# Nanobody variants against a DUF6894 domain-containing protein

The target was a DUF6894 domain-containing protein from Methylobacteriaceae.

Target sequence: MARYRFHATNGYACVFDAQGKDIRVPARLVRRADEVAQAVMSSLDDQEDWSQWHVSVHDLSGRRVLVKPFVSG

Starting nanobody, numbered sequentially along the chain: QVQLVESGGGSVQPGGSLRLSCVVSGYDLEKHSHGWFRQVPGKGLEWVSGINWPDSRIYYADSVKGRFTISQDNAKNTVYLQMNSLKPEDTAMYYCAAFQEIAHGLILVFYWGKGTQVTVSS

In silico complex, binder last:
């Protein structure tokens, strides 16, 4: 089990994960990334172009372990 | 025009204290969340502390809890960071930021200051 941070960005705006999340199994990284993307989309203006947004997942050493776009395609 | 201007940085010995100030202009400080980030050269940006609006909840990174205190003075449009018991690892460029908490622990920064340097060394 390790802690990861799930930041979201489109290159201009950035949502920082100030708290992080303890993840026990690798499949949960993808699930949490999707939860973060959904939280961002539901909290911000629904006219935003989400095609440019992605979640960047980092371990505590700062290494990026996953990049997941908000939307497929 | 929006500006966040930090001051109060400098050099201190380990165990010393500094108080950072961030004067905001172009918007009402009391209607927004504010916080501090820091960047050690060659390292990523680290969140340090924040005061959330509208609930006034205060957050600290684990590495600074008990040593740093965030506050604000709405009449002066100023956010403060009191830093006590400073350690060499606190050496960094400190940035004031205006942010919005969009979910627990997820913060969107929409204004940044220019930064003020804090150096802790013998």
């Amino acid at each position: 089990m390790a802690r990861y941070r799930f930041h979201a960005t489109n290159g201009y705006a950035c949502v920082f994960d100030a708290q992080g999340k303890d993840i026990r199994v690798p499949a949960r990284l993808v699930r949490r990334a999707d939860e973060v993307a959904q939280a961002v989309m539901s909290s911000l203006d629904d006219q935003e172009d989400w095609s440019q947004w992605h979640v960047s997942v980092h371990d505590l050493s700062g290494r990026r372990v996953l990049v997941k776009p908000f939307v497929s395609g | 025009q929006v500006q966040l201007v930090e001051s109060g940085g400098g050099s201190v010995q380990p165990g010393g204290s500094l108080r950072l100030s961030c004067v905001v202009s172009g918007y009402d400080l009391e209607k927004h969340s504010h916080g501090w980030f820091r960047q050690v050269p060659g390292k990523g940006l680290e969140w340090v502390s924040g005061i959330n609006w509208p609930d006034s909840r205060i957050y600290y990174a684990d590495s600074v809890k008990g040593r740093f205190t965030i506050s604000q003075d709405n009449a002066k449009n100023t956010v403060y960071l009191q830093m006590n018991s400073l350690k060499p690892e606190d050496t960094a460029m400190y940035y004031c930021a205006a942010f919005q908490e969009i979910a627990h622990g997820l913060i969107l920064v929409f204004y940044w200051g220019k930064g003020t340097q804090v150096t802790v060394s013998s």

All structures were predicted, and every binding outcome was computed from their interfaces rather than measured.

## CDR3 and the target strand

In round 1, I102T/I107V made the nanobody much less likely to bind, by the model, than the starting baseline. Binder Ile102 had rested against target Val15, Val40 and Ser43, while binder Ile107 formed a backbone hydrogen bond with target Phe16. Both replacements were smaller and may have buried less nonpolar surface, but the variant could not be placed reliably.

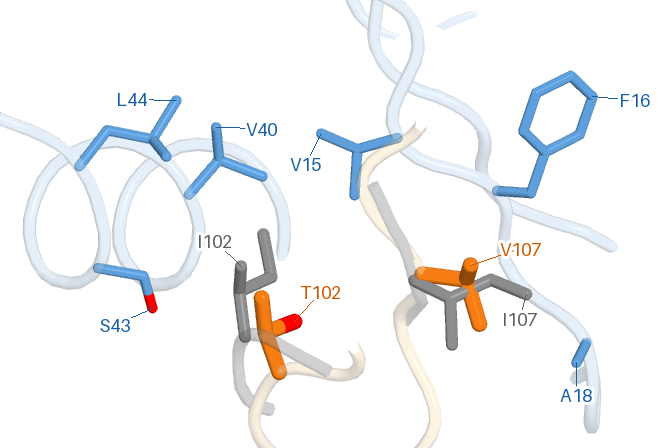
I102T/I107V near target Val15, Phe16, Val40 and Ser43, with old side chains gray, new ones orange and target residues blue. Each close-up shows one of several predicted models, with close polar atoms joined by dashes; the description keeps to bonds found in a majority of the models.

Round 2 introduced G105W/I107Y/L108V, and the predicted likelihood of binding fell sharply. In the baseline, binder Gly105 had a backbone hydrogen bond to target Ala18, and binder Leu108 lay against target Val15. Two new aromatic rings may have crowded this close backbone pairing, although the position of the variant was uncertain.

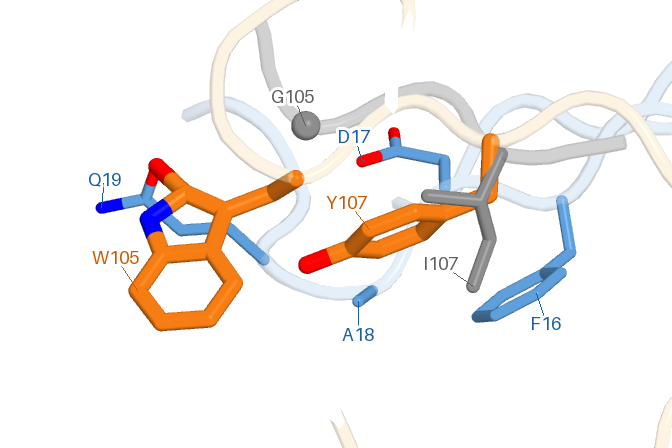
G105W/I107Y beside target Phe16, Asp17, Ala18 and Gln19.

H104T/G105L/L108I, in round 3, was less likely to bind, by the model. It replaced binder His104, which hydrogen-bonded to target Gln19, along with the glycine bonded to Ala18 and the leucine touching Val15. No dependable complex emerged to show which change mattered.

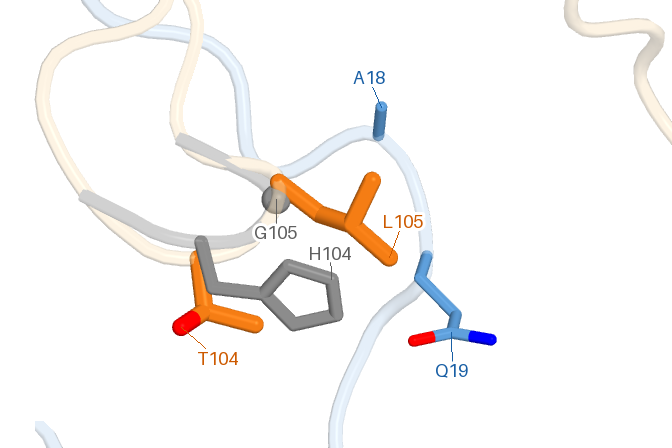
H104T/G105L beside target Ala18 and Gln19.

With G105S/L106D in round 4, the model judged binding far less likely. Binder Leu106 had leaned on target Asp17 and Val36, where an aspartate would bring a negative charge near both another acid and a nonpolar side chain. That mismatch was only an inference, since the pose was unresolved and Gly105 had also changed. The starting design remained the baseline.

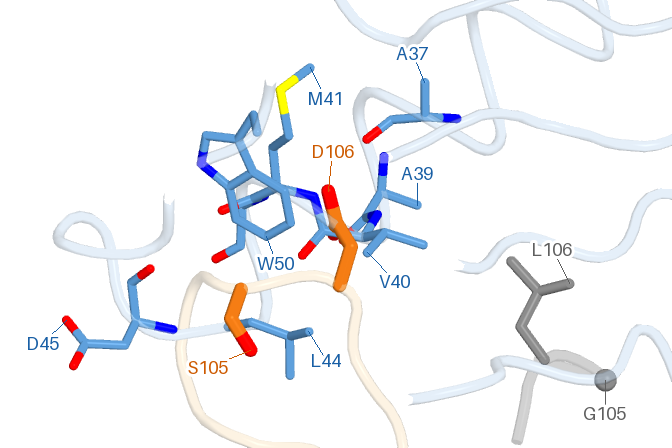
G105S/L106D laid onto the earlier design's pose, with target residues including Ala39, Val40, Met41 and Leu44.

## The target helix, CDR3 and CDR1

Round 5 tested H104L alone, which was more likely to bind, by the model, and became the baseline. The histidine's hydrogen bond to Gln19 in a target loop gave way to leucine contacts with Arg32, Glu35, Val36 and Ala39 on the target helix. Leucine probably suited this patch because valine, alanine and the carbon stems of the charged residues offer a nonpolar surface.

Binder Leu106 also gained contact with target Val15. The improvement came even though binder Ile102 lost its contact with target Val15 and its backbone bond to Ser43, and binder Gly105 lost its bond to target Ala18.

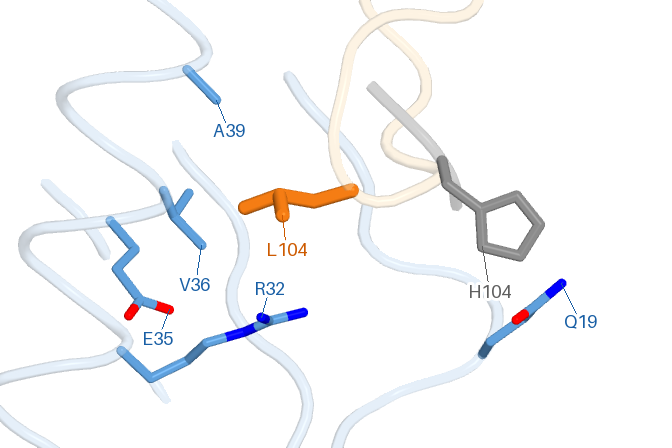
H104L with target Gln19, Arg32, Glu35, Val36 and Ala39.

In round 6, Q100R/I102L/I107L raised the predicted likelihood of binding, and all three changes were kept. Binder Gln100 had only grazed target Ser43, whereas the longer arginine hydrogen-bonded to its backbone. Binder Leu102 exchanged target Val40 for Val15 while still touching Ser43. Binder Leu107 preserved the backbone bond to target Phe16 and added contact with Ala18, though binder Leu104 lost contact with target Glu35. Any of the three changes could have supplied the gain.

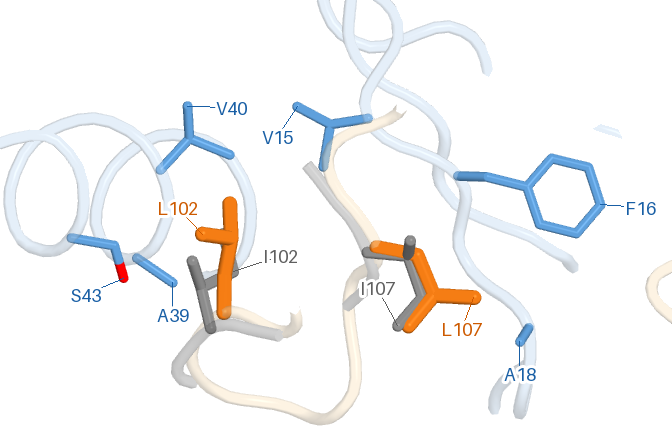
I102L/I107L near target Val15, Phe16, Ala18, Val40 and Ser43.

S33D/A103P followed in round 7 and gave a new baseline that was more likely to bind, by the model. Binder position 33, in CDR1, made no consistent target contact in either form. Binder Ala103 had brushed target Ala39 and Ser43, and the proline brushed only Ser43. Elsewhere, backbone bonds formed from binder Gly44 to target Ser61 and from binder Gly105 to target Ala18, while binder Leu108 eased away from target Val15. Proline may have steadied the loop, but its effect was not isolated.

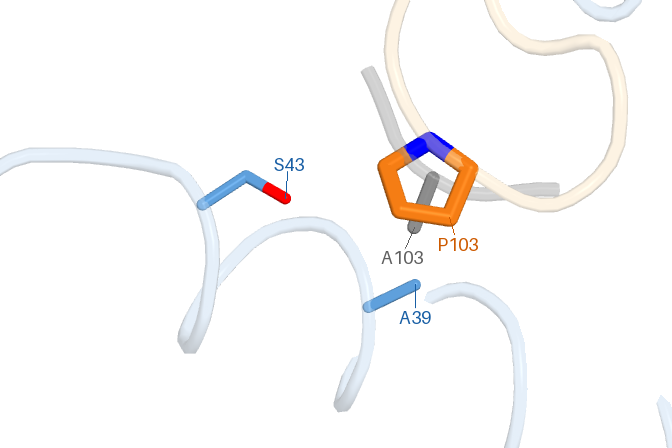
A103P beside target Ala39 and Ser43.

For D28T/E101P in round 8, the model again found binding more likely, and the pair was carried forward. Neither binder position held a lasting target contact before or after, although binder Gly105 gained a backbone bond to target Gln19. Direct contacts at the changed sites did not explain the result, which might have reflected a stiffer CDR3 or the removal of two negative charges.

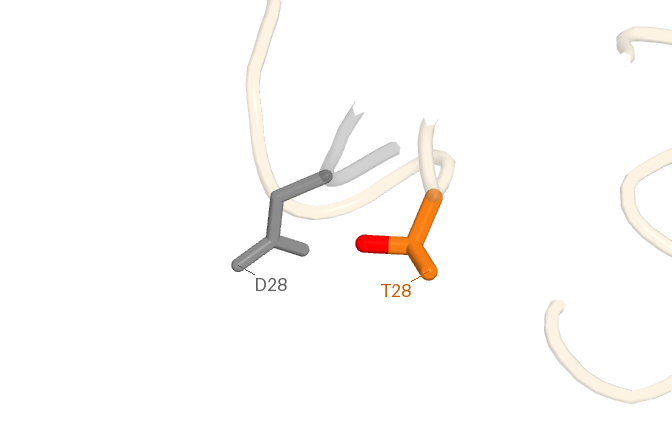
D28T, with no target residue close enough to be drawn.

## CDR3 across the strand and helix

L104S/L106N, in round 9, was much less likely to bind than this baseline, by the model. Binder Ser104 retained none of leucine's hold on the target helix. At binder position 106, contacts with target Val15, Asp17 and Val36 were reduced to Val15 and a new one with Phe16. Binder Gly105 lost its bonds to target Ala18 and Gln19, and framework Trp47 left Ala18. The smaller polar residues apparently could not replace the leucines' hydrophobic packing.

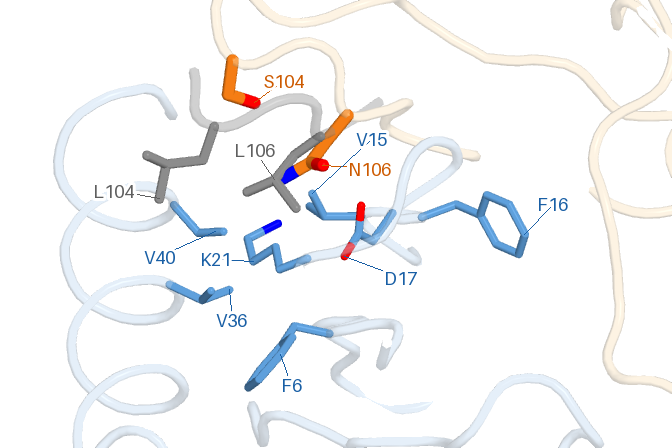
L104S/L106N near target Val15, Phe16, Asp17 and Val36.

Round 10 combined L106Y/L108P, and predicted binding became far less likely. The model could not settle on a placement. Tyrosine may have been too large for the space that binder Leu106 occupied. Binder Leu108 had only skimmed target Cys14, Val15 and Leu44, but proline could have distorted the backbone between two binder residues paired with the target strand.

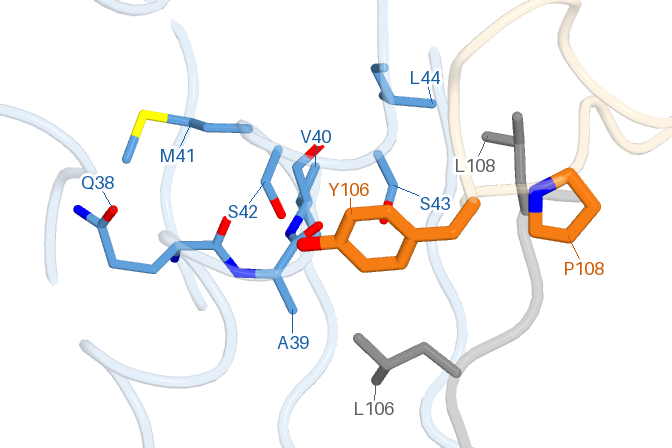
L106Y/L108P laid onto the earlier design's pose, with target residues including Ala39, Val40, Ser43 and Leu44.

In round 11, L106I/L108F also left the nanobody much less likely to bind, by the model. Binder Ile106 kept target Val15 and Asp17 but no longer reached Val36, while binder Phe108 settled against target Ala13, Val15 and Leu44. Binder Trp47 and Leu102 gained contacts with target Phe16 and Ser43, respectively, but Leu102 left Val15 and the framework bond to target Ser61 disappeared. Hydrophobicity alone seemed insufficient, and side-chain shape probably mattered too.

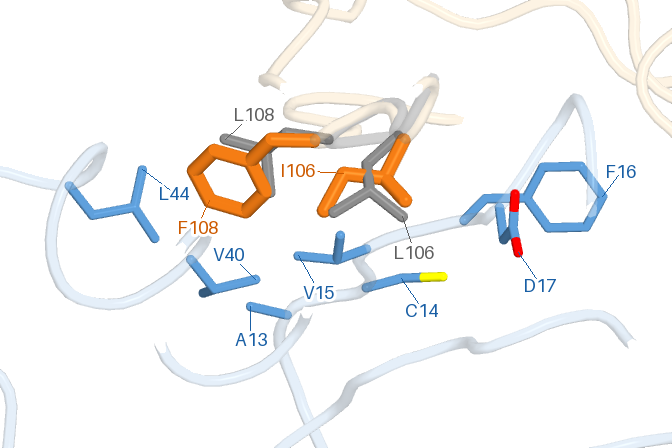
L106I/L108F with target Ala13, Val15, Asp17 and Leu44.

Round 12 paired G105Y/L106D, which the model rated far less likely to bind. The changes put a bulky ring where the binder's backbone bonded to target Ala18 and Gln19, and an acid in place of the leucine beside target Asp17. Crowding and repulsion were both plausible, but no trustworthy structure was obtained.

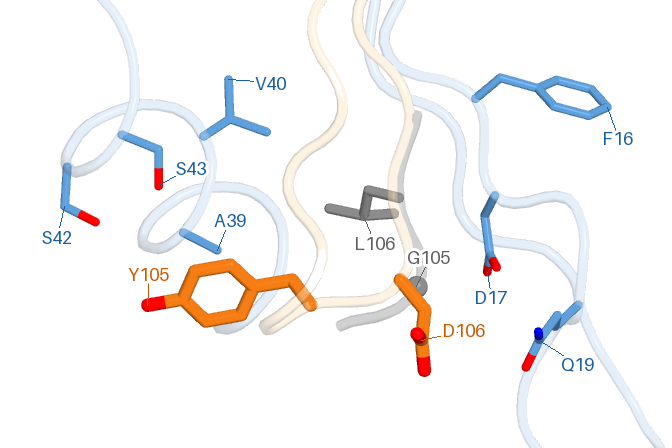
G105Y/L106D with target residues including Phe16, Asp17 and Gln19.

With L106E/L107K in round 13, the computed likelihood of binding dropped steeply. Charged residues replaced the binder leucines that had covered target Val15, Val36 and Ala18. Burying charge there would probably be costly, though the new contacts could not be established.

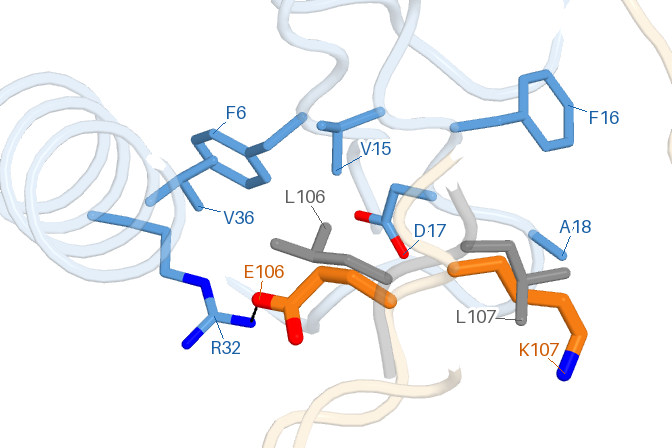
L106E/L107K near target Val15, Phe16, Asp17, Ala18 and Val36.

L107R/L108Q/V109I, in round 14, was much less likely to bind, by the model. Binder Arg107 retained the bond to target Phe16 and the contact with Ala18, and binder Gln108 rested on target Leu44. Binder Ile109 kept valine's backbone bond to target Cys14 and added contact with Phe16. Binder Trp47 and Leu102 also gained contacts, but backbone bonds from binder Gly44 to target Ser61 and from Gly105 to target Gln19 were lost. These shifts only partly explained so large a decline.

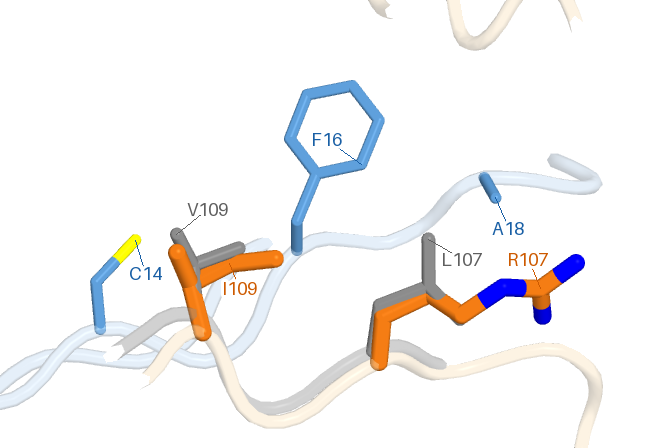
L107R/V109I beside target Cys14, Phe16 and Ala18.

In round 15, R100K/L102V made binding far less likely, by the model. Binder Arg100 had by then only marginal contact with target Ser43 and Leu44, and lysine had none that persisted. Binder Val102 touched target Ser43 instead of Val15, while binder Leu108 closed in on target Val15 and Leu44. Valine may have been too short to reach the strand, but the two changes were not separated.

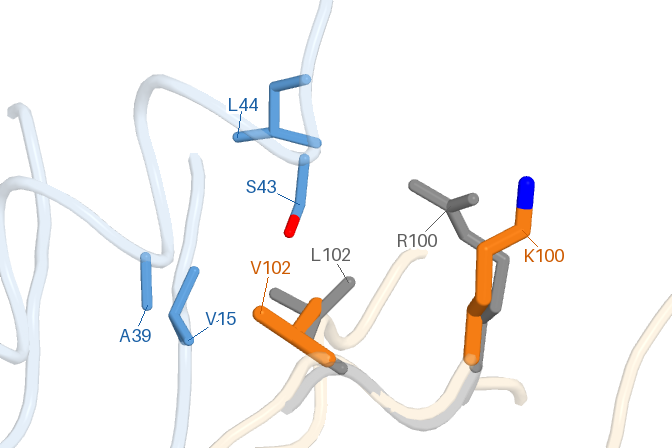
R100K/L102V near target Val15, Ala39, Ser43 and Leu44.

Round 16 made the single change L106S, and the model found the variant much less likely to bind. Binder Ser106 touched target Gln19 and hydrogen-bonded to its backbone, giving up leucine's contacts with target Val15, Asp17 and Val36. This isolated the position and suggested that a polar bond could not compensate for a nonpolar bridge between strand and helix.

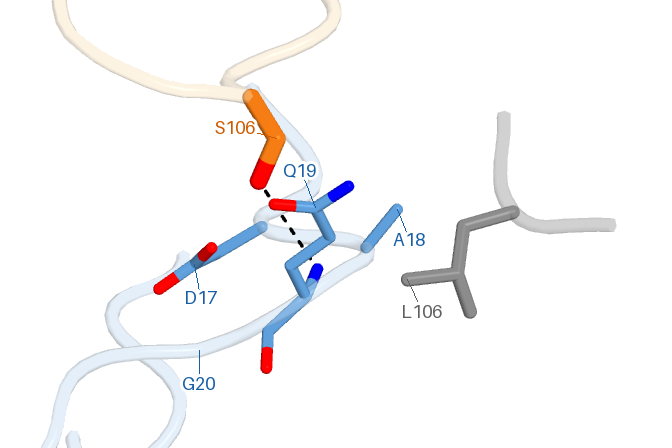
L106S with the old binder laid onto the new pose, beside target Asp17, Ala18, Gln19 and Gly20.

For L108M/V109W in round 17, predicted binding was far less likely. Binder Met108 reached target Val15, Leu44 and Trp53, binder Trp109 both bonded to and lay against target Cys14, and binder Leu102 gained target Val40. However, binder Gly44 lost its bond to target Ser61, and both Trp47 and Gly105 lost their hold on target Ala18. The added bulk may have displaced the nanobody from these sites.

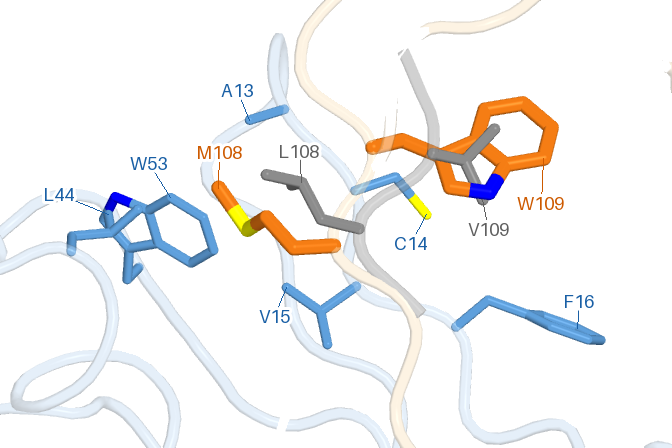
L108M/V109W with target Cys14, Val15, Leu44 and Trp53.

## The whole interface

The best design was the baseline from round 8, carrying D28T/S33D/Q100R/E101P/I102L/A103P/H104L/I107L. It was much more likely to bind than the starting nanobody, by the model, and its interface was predicted with confidence.

Final sequence: QVQLVESGGGSVQPGGSLRLSCVVSGYTLEKHDHGWFRQVPGKGLEWVSGINWPDSRIYYADSVKGRFTISQDNAKNTVYLQMNSLKPEDTAMYYCAAFRPLPLGLLLVFYWGKGTQVTVSS

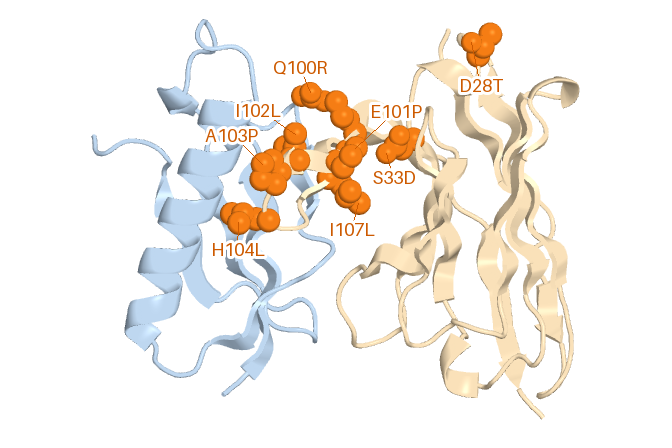
The final complex, with the target pale blue, the binder pale orange and side chains that differ from the start as orange spheres.

The predictions favored a CDR3 that paired its backbone with the target, through binder Val109 to Cys14, Leu107 to Phe16, and Gly105 to Ala18 and Gln19. Leucines suited the adjoining surface, with binder Leu104 on the target helix, Leu106 spanning target Val15, Asp17 and Val36, Leu102 on Val15 and Leu107 on Ala18. Only positions 104 and 106 were tested singly. In the framework, binder Phe37 and Leu45 covered target Phe16, Trp47 met Ala18, and Gly44 bonded to the backbone of target Leu60 and Ser61.

The model also favored the combinations containing binder Arg100, Pro101 and Pro103, despite their limited direct contact. It disfavored variants that replaced Gly105 or Leu106, put small polar residues at 104, placed charge at 107, or added bulk at 108 and 109, although most of these changes were made in combination. Extra contacts did not improve predicted binding when the leucine packing or the established backbone bonds were sacrificed for them.